# Mutating a minibinder against a HicB-like antitoxin

The target was a HicB-like antitoxin domain-containing protein from Gammaproteobacteria.

Target sequence: MFEYALEIHKEPGSFWLSCAEIPEMHAAGETLDEALDSALDSIETALSIYVDDRRAIPTGGGKRAAGHAVLRLPALTAAKIALWNTLLESGVSKAELARRLDVNRPQVDRLVDFLHHSKIENVERALQQLGRRISLSVEKMEAA

Starting minibinder: QKQIERIKKLIKAAKKFLKDYDSELAKKLNVTLEPLEEAFDEYEERKKDDDDDDKRLKRLMKYLENLIKFFARFFKDDELEEAMKEFLKEQ

The predicted pose of the binder on its target:
């Protein structure tokens, strides 16, 4: 499960959020809800830097309770993180993956580009070429 | 070329401005500004006619834009605000 614990920081008239695992994320707002919405937008920009620098993306999973909020990633974003980390672990180049998929290199670049909206089935096919399968579960949301 | 030099000047001005502040927010901004400055230095030194470099620059510019908007929310300095507004308008 891909989620990050966010520290909540209060300032006069505003909030900002920090993520220890992804320090490149900057999120703020006049209310906590606005700051959390900002974090969803900011995290993808921050993660794109990891791909450009060829760094593994921390997968979260550190549980935080007191004084933290939780950023749950969209399913597509989580799939792209898994694809990128799998490419790094396997040592398969983007060019080799493109050959396996019978597509050109820019199409593979887009699959690990967090600023590009890819179709989830294309990310799934890329993972399958690397010996990975997506498994999904749907959980009931807790009432307030 | 001139745009990259202006960006590096803006980053250095922001770092200098933040040195006199001792808040957790200022410390966070300083920690993230140094790698960003290095990234633009490396891009300028390695400058090759490469499509990957152009797309990387575009992503760095987007990250810088987001950082500047975050910065502007919390700091009020006339000189720095003018530089940030000028940068954002040219984007």
């Amino acid at each position: 499960m891909f989620e990050y614990a966010l520290e909540i920081h209060k300032e006069p008239g505003s909030f900002w959020l920090s993520c220890a695992e992804i320090p490149e994320m900057h999120a703020a707002g006049e209310t906590l809800d606005e700051a959390l919405d900002s974090a969803l937008d900011s995290i993808e920009t921050a993660l794109s830097i990891y791909v450009d620098d060829r760094r593994a993306i921390p997968t979260g999973g550190g549980k935080r309770a007191a004084g933290h909020a939780v950023l749950r990633l969209p399913a597509l974003t989580a799939a792209k993180i898994a694809l990128w980390n799998t490419l790094l672990e396997s040592g398969v180049s983007k060019a080799e993956l493109a050959r396996r998929l019978d597509v050109n290199r820019p199409q593979v670049d887009r699959l690990v580009d967090f600023l590009h909206h890819s179709k989830i089935e294309n990310v799934e096919r890329a993972l399958q070429q690397l010996g990975r399968r997506i498994s999904l579960s749907v959980e009931k949301m807790e009432a307030a | 070329q001139k745009q990259i030099e202006r960006i590096k000047k803006l980053i250095k001005a922001a770092k200098k401005f933040l040195k006199d502040y001792d808040s957790e927010l200022a410390k966070k901004l300083n920690v993230t500004l140094e790698p960003l400055e290095e990234a633009f230095d490396e891009y300028e030194e390695r400058k090759k006619d490469d499509d990957d470099d152009d797309k990387r620059l575009k992503r760095l510019m987007k990250y810088l834009e987001n950082l500047i908007k975050f910065f502007a929310r919390f700091f009020k300095d006339d000189e720095l605000e003018e530089a940030m507004k000028e940068f954002l308008k040219e984007q």

Every structure and every effect on binding described here was computed, not measured.

## Trial 1: L25A

L25, in the binder's second helix, packed against the target's W16. Shortening it to alanine was predicted to weaken binding, so the starting design remained the incumbent, the best so far. A25 still touched W16 but probably covered less of its ring.

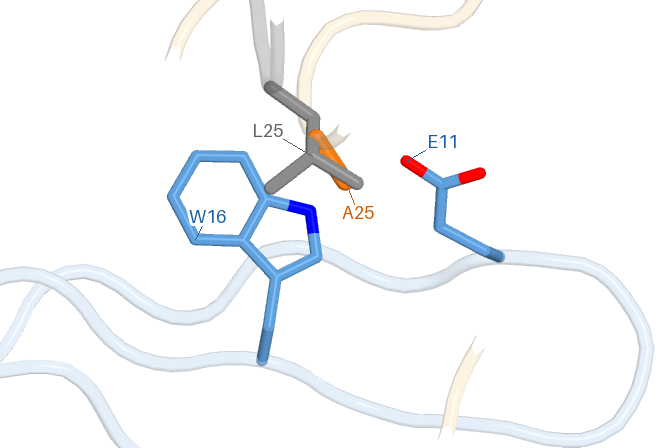
L25A near the target's E11 and W16, with the old side chain gray, the new one orange and target residues blue. In every panel, a dashed line is a polar contact in that particular model; some don't hold up in repeat predictions, and the text doesn't count them.

## Trial 2: E24L

The binder's E24, one position earlier, also lay against the target's W16. With leucine here the design was more likely to bind, by the model, and it became the incumbent. L24 kept the same partner. A hydrocarbon side chain presumably suited tryptophan better than a carboxylate, which is costly to shield from water.

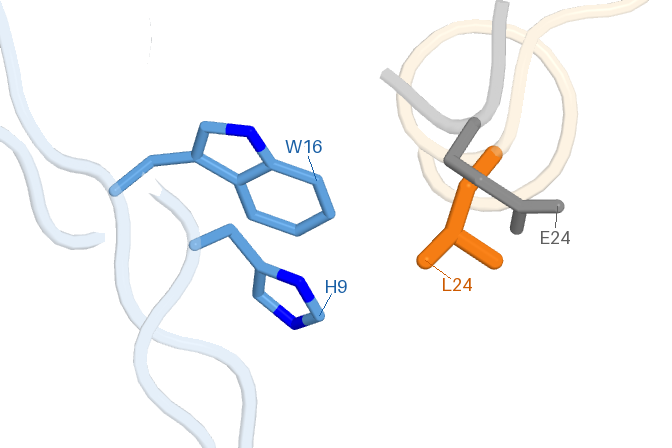
E24L with the target's H9 and W16.

## Trial 3: L25N

Asparagine replaced the binder's L25, which rested on the target's W16. Predicted binding weakened sharply, and the incumbent stood. The model could not place the binder reliably. Asparagine is close to leucine in size, so its polarity, and perhaps its poorer fit to a helix, may have been responsible.

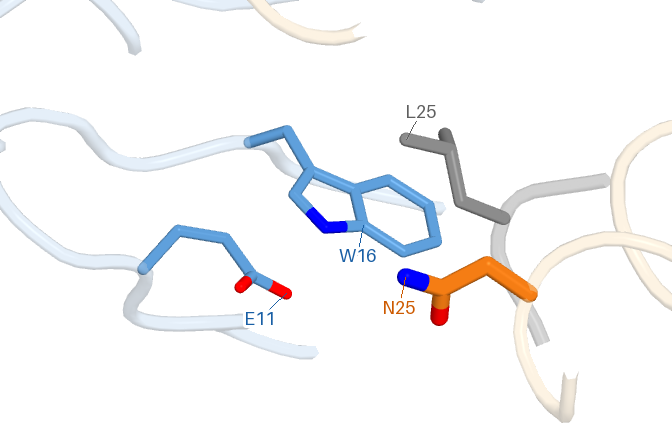
L25N beside the target's E11 and W16.

## Trial 4: R56A, R59Y, N66L and F70V

All four mutations fell in the binder's third helix. R56 formed a salt bridge with the target's D53, R59 bridged to the target's D52 and D113, N66 hydrogen-bonded to T45, and F70 lay across W16, H26, A27 and A28.

The variant was far less likely to bind, by the model, and was dropped. No dependable complex emerged. Removing charged, polar and aromatic partners together could explain this, though no single mutation could be blamed.

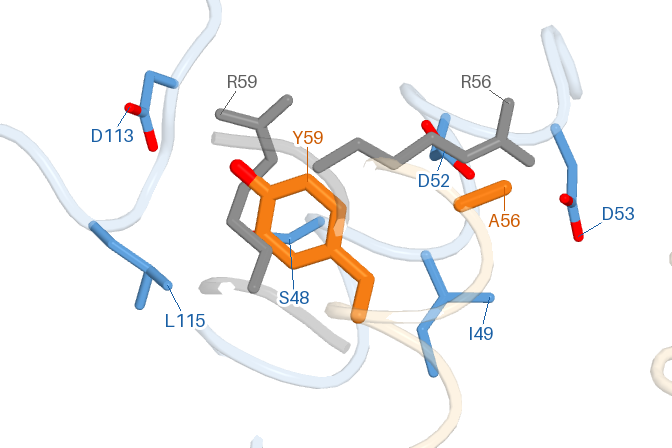
R59Y and R56A among the target's S48, I49, D52, D53, D113 and L115.

## Trial 5: L24I, T32F, L67Q and F70M

The binder's L24 touched the target's W16, T32 and L67 touched H26, and F70 touched both. Together the mutations were predicted to weaken binding greatly, leaving the incumbent in place. The binding geometry became uncertain. Possibly the surface around H26 could not accommodate added bulk, a new amide and the loss of a flat ring all at once.

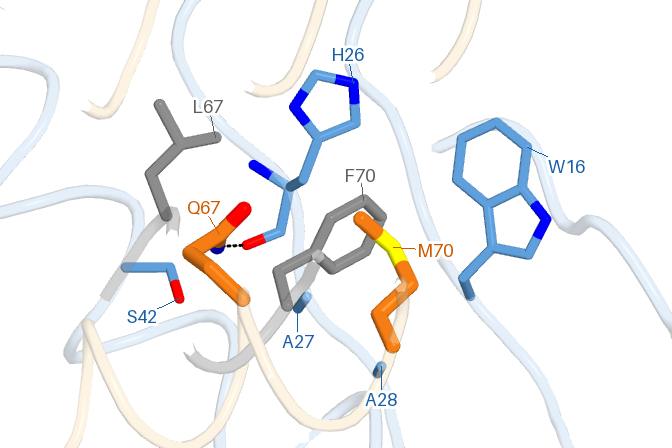
F70M and L67Q with the target's W16, H26, A27, A28 and S42.

## Trial 6: L24M, L67E, F70R and F74W

The binder's L24, F70 and F74 surrounded the target's W16, while L67 met H26. F74 also reached the target's E11 and A28. By the model, this combination was much less likely to bind, and it was discarded. With no trustworthy arrangement to inspect, one plausible cause was the introduction of two charges where nonpolar side chains had packed.

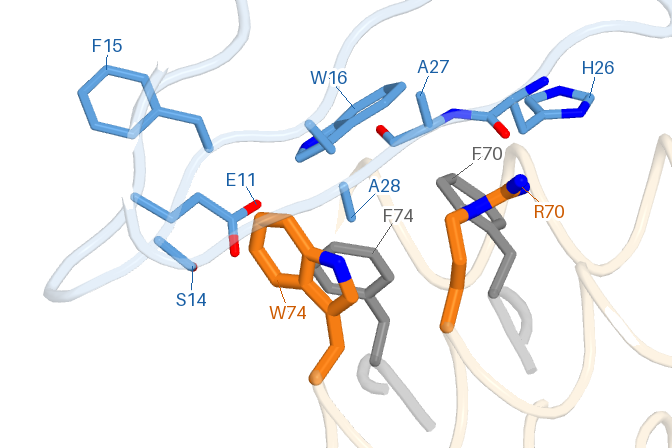
F74W and F70R near the target's E11, S14, F15, W16, H26, A27 and A28.

## Trial 7: L24S, L25M, D52S and R59Y

The binder's L24 and L25 lay on the target's W16, and its D52 sat near the like-charged target residue D109. R59 packed against the target's S48 and L115 and paired with the target's D52 and D113. The set was predicted to weaken binding severely and was not kept.

S24 only grazed W16, M25 touched E11 and W16, and S52 had no stable partner. Y59 packed on the target's S48, D52 and L115 but could not form salt bridges. Those losses at 24 and 59 probably outweighed any relief of repulsion, along with gains elsewhere that included a hydrogen bond from the binder's T32 to H26.

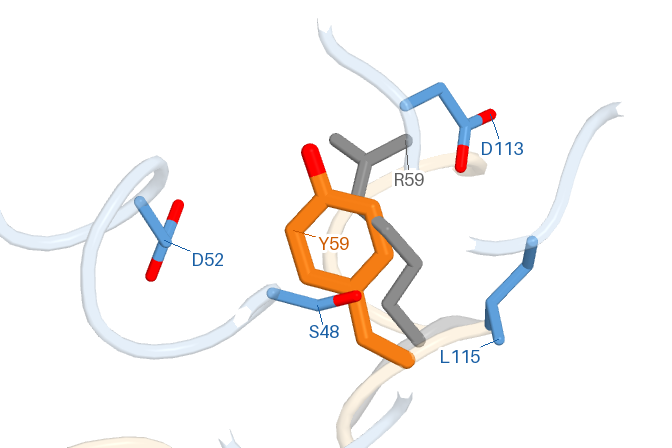
R59Y with the target's S48, D52, D113 and L115.

## Trial 8: L29F

L29, in the binder's second helix, made only glancing contact with the target's H26. Phenylalanine left the design less likely to bind, by the model, so leucine stayed. F29 found no consistent target partner, and the binder's K55 no longer sat near the target's like-charged R110. These changes did not explain the decline.

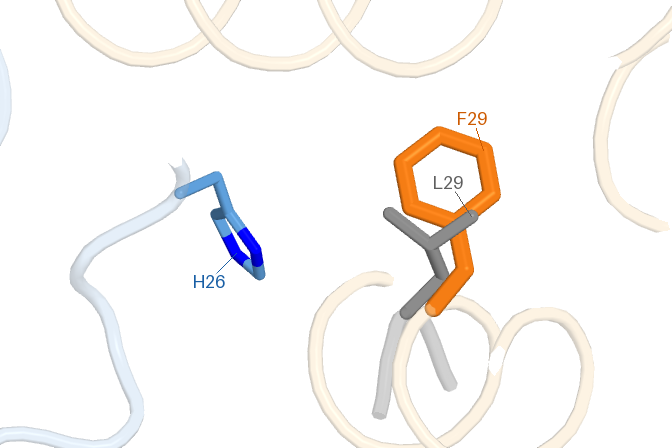
L29F near the target's H26.

## Trial 9: F74W

Here F74W was tested alone, replacing the binder ring that packed on the target's E11, W16 and A28. The prediction was for much weaker binding, and the incumbent held.

W74 kept E11 and W16 but exchanged A28 for S14. Farther away, the binder's K62 gained a salt bridge to the target's D41, while Y63 lost contact with A46. The larger ring may have fitted poorly and shifted the helix.

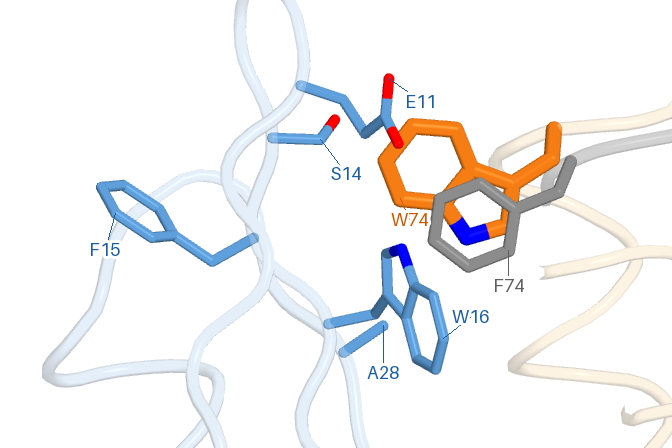
F74W among the target's E11, S14, F15, W16 and A28.

## Trial 10: L25F, D52E, F70E and F74A

The binder's L25, F70 and F74 all packed on the target's W16, and its D52 lay near the target's D109. Binding was predicted to weaken drastically, and none of the mutations was retained. The model settled on no convincing complex. Trading two aromatic rings for a carboxylate and a methyl group probably dismantled much of the nonpolar contact.

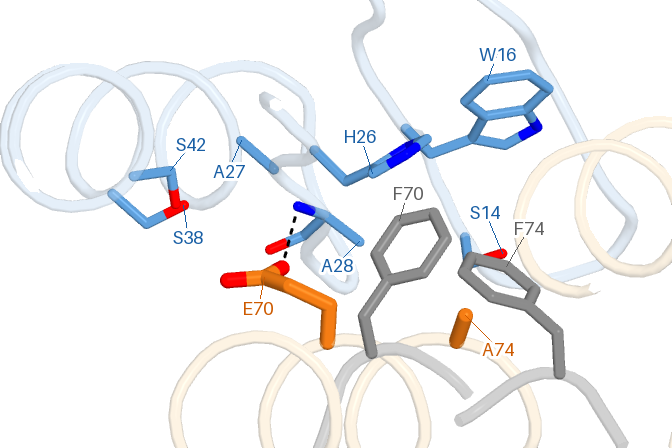
F70E and F74A with the target's S14, W16, H26, A27, A28, S38 and S42.

## Trial 11: K55R, R59I, L67N and F70H

The binder's K55 sat near the target's R110, R59 paired with the target's D52 and D113, and L67 and F70 shared H26. This variant was far less likely to bind, by the model, and the incumbent remained. Its placement on the target was unreliable. Isoleucine could not replace arginine's charge, and polar residues at 67 and 70 may have compounded the loss.

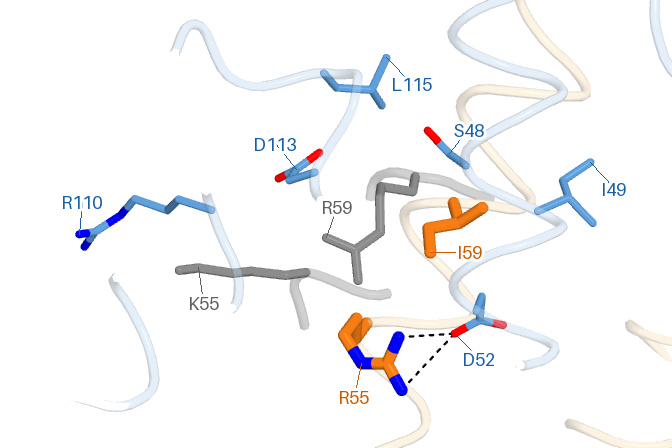
R59I and K55R near the target's S48, I49, D52, R110, D113 and L115.

## Trial 12: Y63W

Y63, in the binder's third helix, packed against the target's E24, H26, T45, A46 and I49. It also hydrogen-bonded to H26 and the backbone of that E24. Tryptophan left predicted binding essentially unchanged, so tyrosine was kept.

W63 retained the backbone bond and its packing on the target's E24 and I49, but gave up the other contacts. The binder's T32 gained a hydrogen bond to H26, which may have compensated.

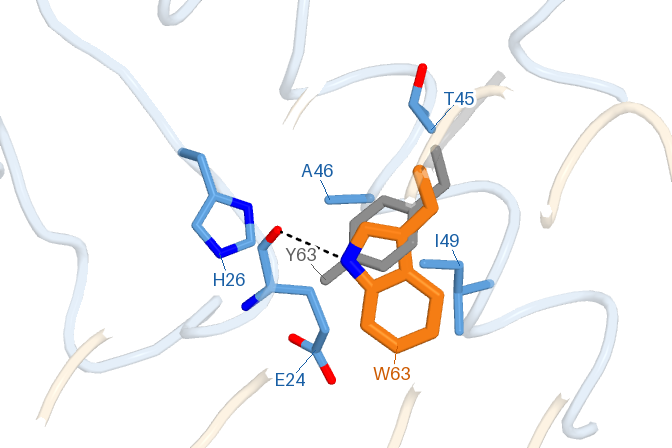
Y63W with the target's E24, H26, T45, A46 and I49.

## Trial 13: N66Q

The binder's N66 hydrogen-bonded to T45 on a target helix. Lengthening it to glutamine was predicted to strengthen binding, and the mutation joined E24L in a new incumbent.

Q66 bonded to both D41 and T45 of the target and also packed on T45, while the binder's K62 gained a salt bridge to D41. The extra methylene apparently let the same amide group reach a second partner.

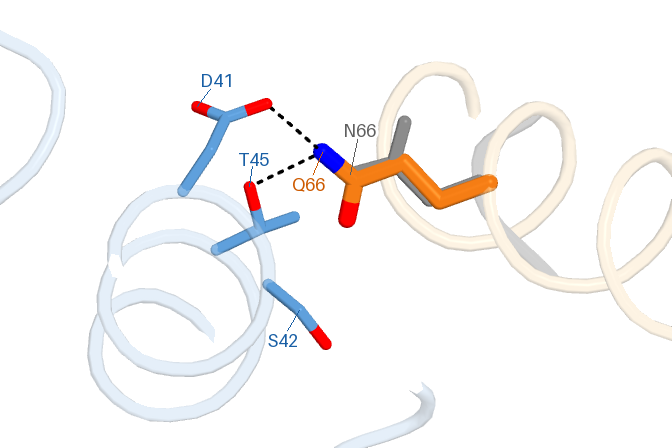
N66Q beside the target's D41, S42 and T45.

## Trial 14: L25A, T32S, R56I and L67I

The binder's L25 touched the target's W16, and T32 and L67 packed on H26. R56 lay against the target's D52 and formed a salt bridge with D53. The resulting design was more likely to bind, by the model, and all four mutations entered the incumbent.

A25 still met W16, S32 hydrogen-bonded to H26, and I67 preserved the packing on H26. I56 lost the salt bridge and scarcely reached the target's D52. The binder's R59 gained packing on S48 and Y63 on H26, although Y63 lost its bond to the target's E24 backbone.

A better fit around H26 may have helped, but no mutation could be credited individually. L25A had been unfavorable alone, so either its cost was outweighed or its effect depended on its surroundings.

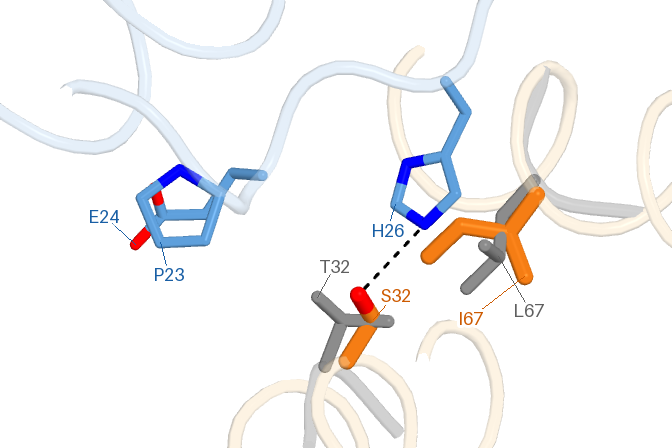
T32S and L67I with the target's P23, E24 and H26.

## Trial 15: E34N

The binder's own E34, in its second helix, had no steady contact with the target. Asparagine there was predicted to weaken binding, and glutamate was retained. N34 had no stable partner either, so contacts offered no explanation. Asparagine's lower preference for helices was one possibility.

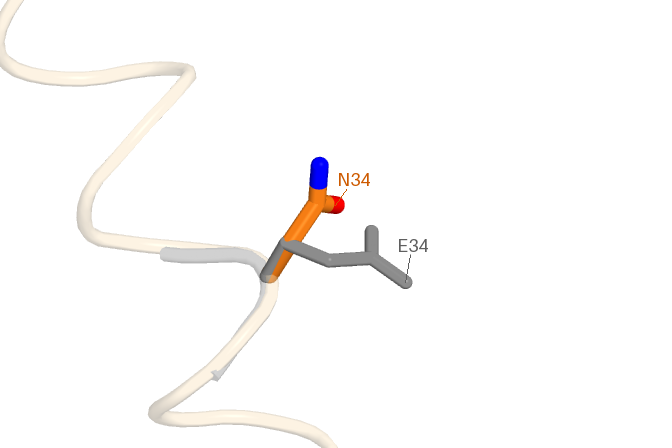
E34N on the binder, with no target residue close enough to be drawn.

## Trial 16: F70S

The binder's F70 spanned the target's W16, H26 and A28. By the model, serine made binding far less likely, and the incumbent was unchanged. No credible complex remained. A small polar side chain presumably could not replace a broad nonpolar ring, consistent with the poor predictions for every combination that had altered F70.

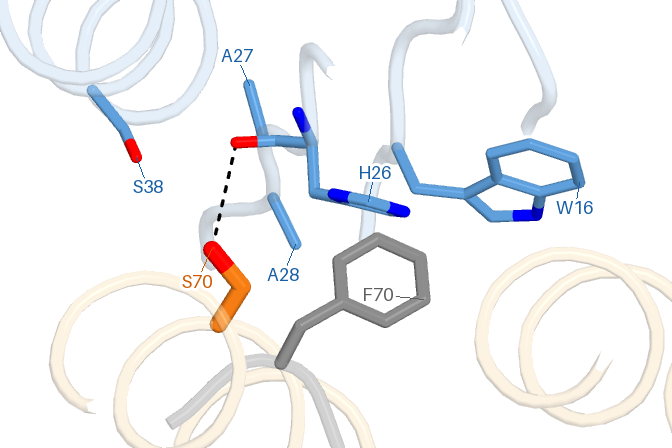
F70S near the target's W16, H26, A27, A28 and S38.

## The final design

The best design came from trial 14 and carried E24L, L25A, T32S, R56I, N66Q and L67I. It was predicted to bind much more strongly than the starting design, with a confidently modelled interface.

Final sequence: QKQIERIKKLIKAAKKFLKDYDSLAAKKLNVSLEPLEEAFDEYEERKKDDDDDDKILKRLMKYLEQIIKFFARFFKDDELEEAMKEFLKEQ

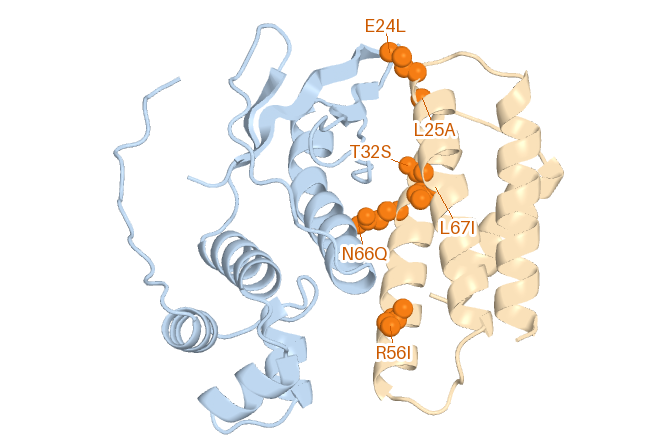
The final complex, with the target pale blue, the binder pale orange and side chains that differ from the start as orange spheres.

## What the target wants from a binder

The predictions favored nonpolar cover for the target's W16, H26 and A28. Phenylalanine suited binder positions 70 and 74, and leucine outperformed glutamate at 24. Position 25 favored leucine in single comparisons, though alanine was tolerated in combination. Around H26, the best design placed a hydrogen-bonding serine at 32, isoleucine at 67 and tyrosine at 63, where tryptophan did about as well.

Along the target's helix, the predictions favored glutamine at binder position 66, reaching D41 and T45. The binder's R59 paired with the target's D52 and D113 and was replaced only in unfavorable combinations, whereas the salt bridge from 56 could be given up. The binder's K28 bonded to the target's backbone at P23 and M25, and its K62 and R73 paired with the target's D41 and E34, but these three were never tested.

The predictions argued against small polar residues at binder positions 25 and 70, larger rings at 29 and 74, and asparagine at 34.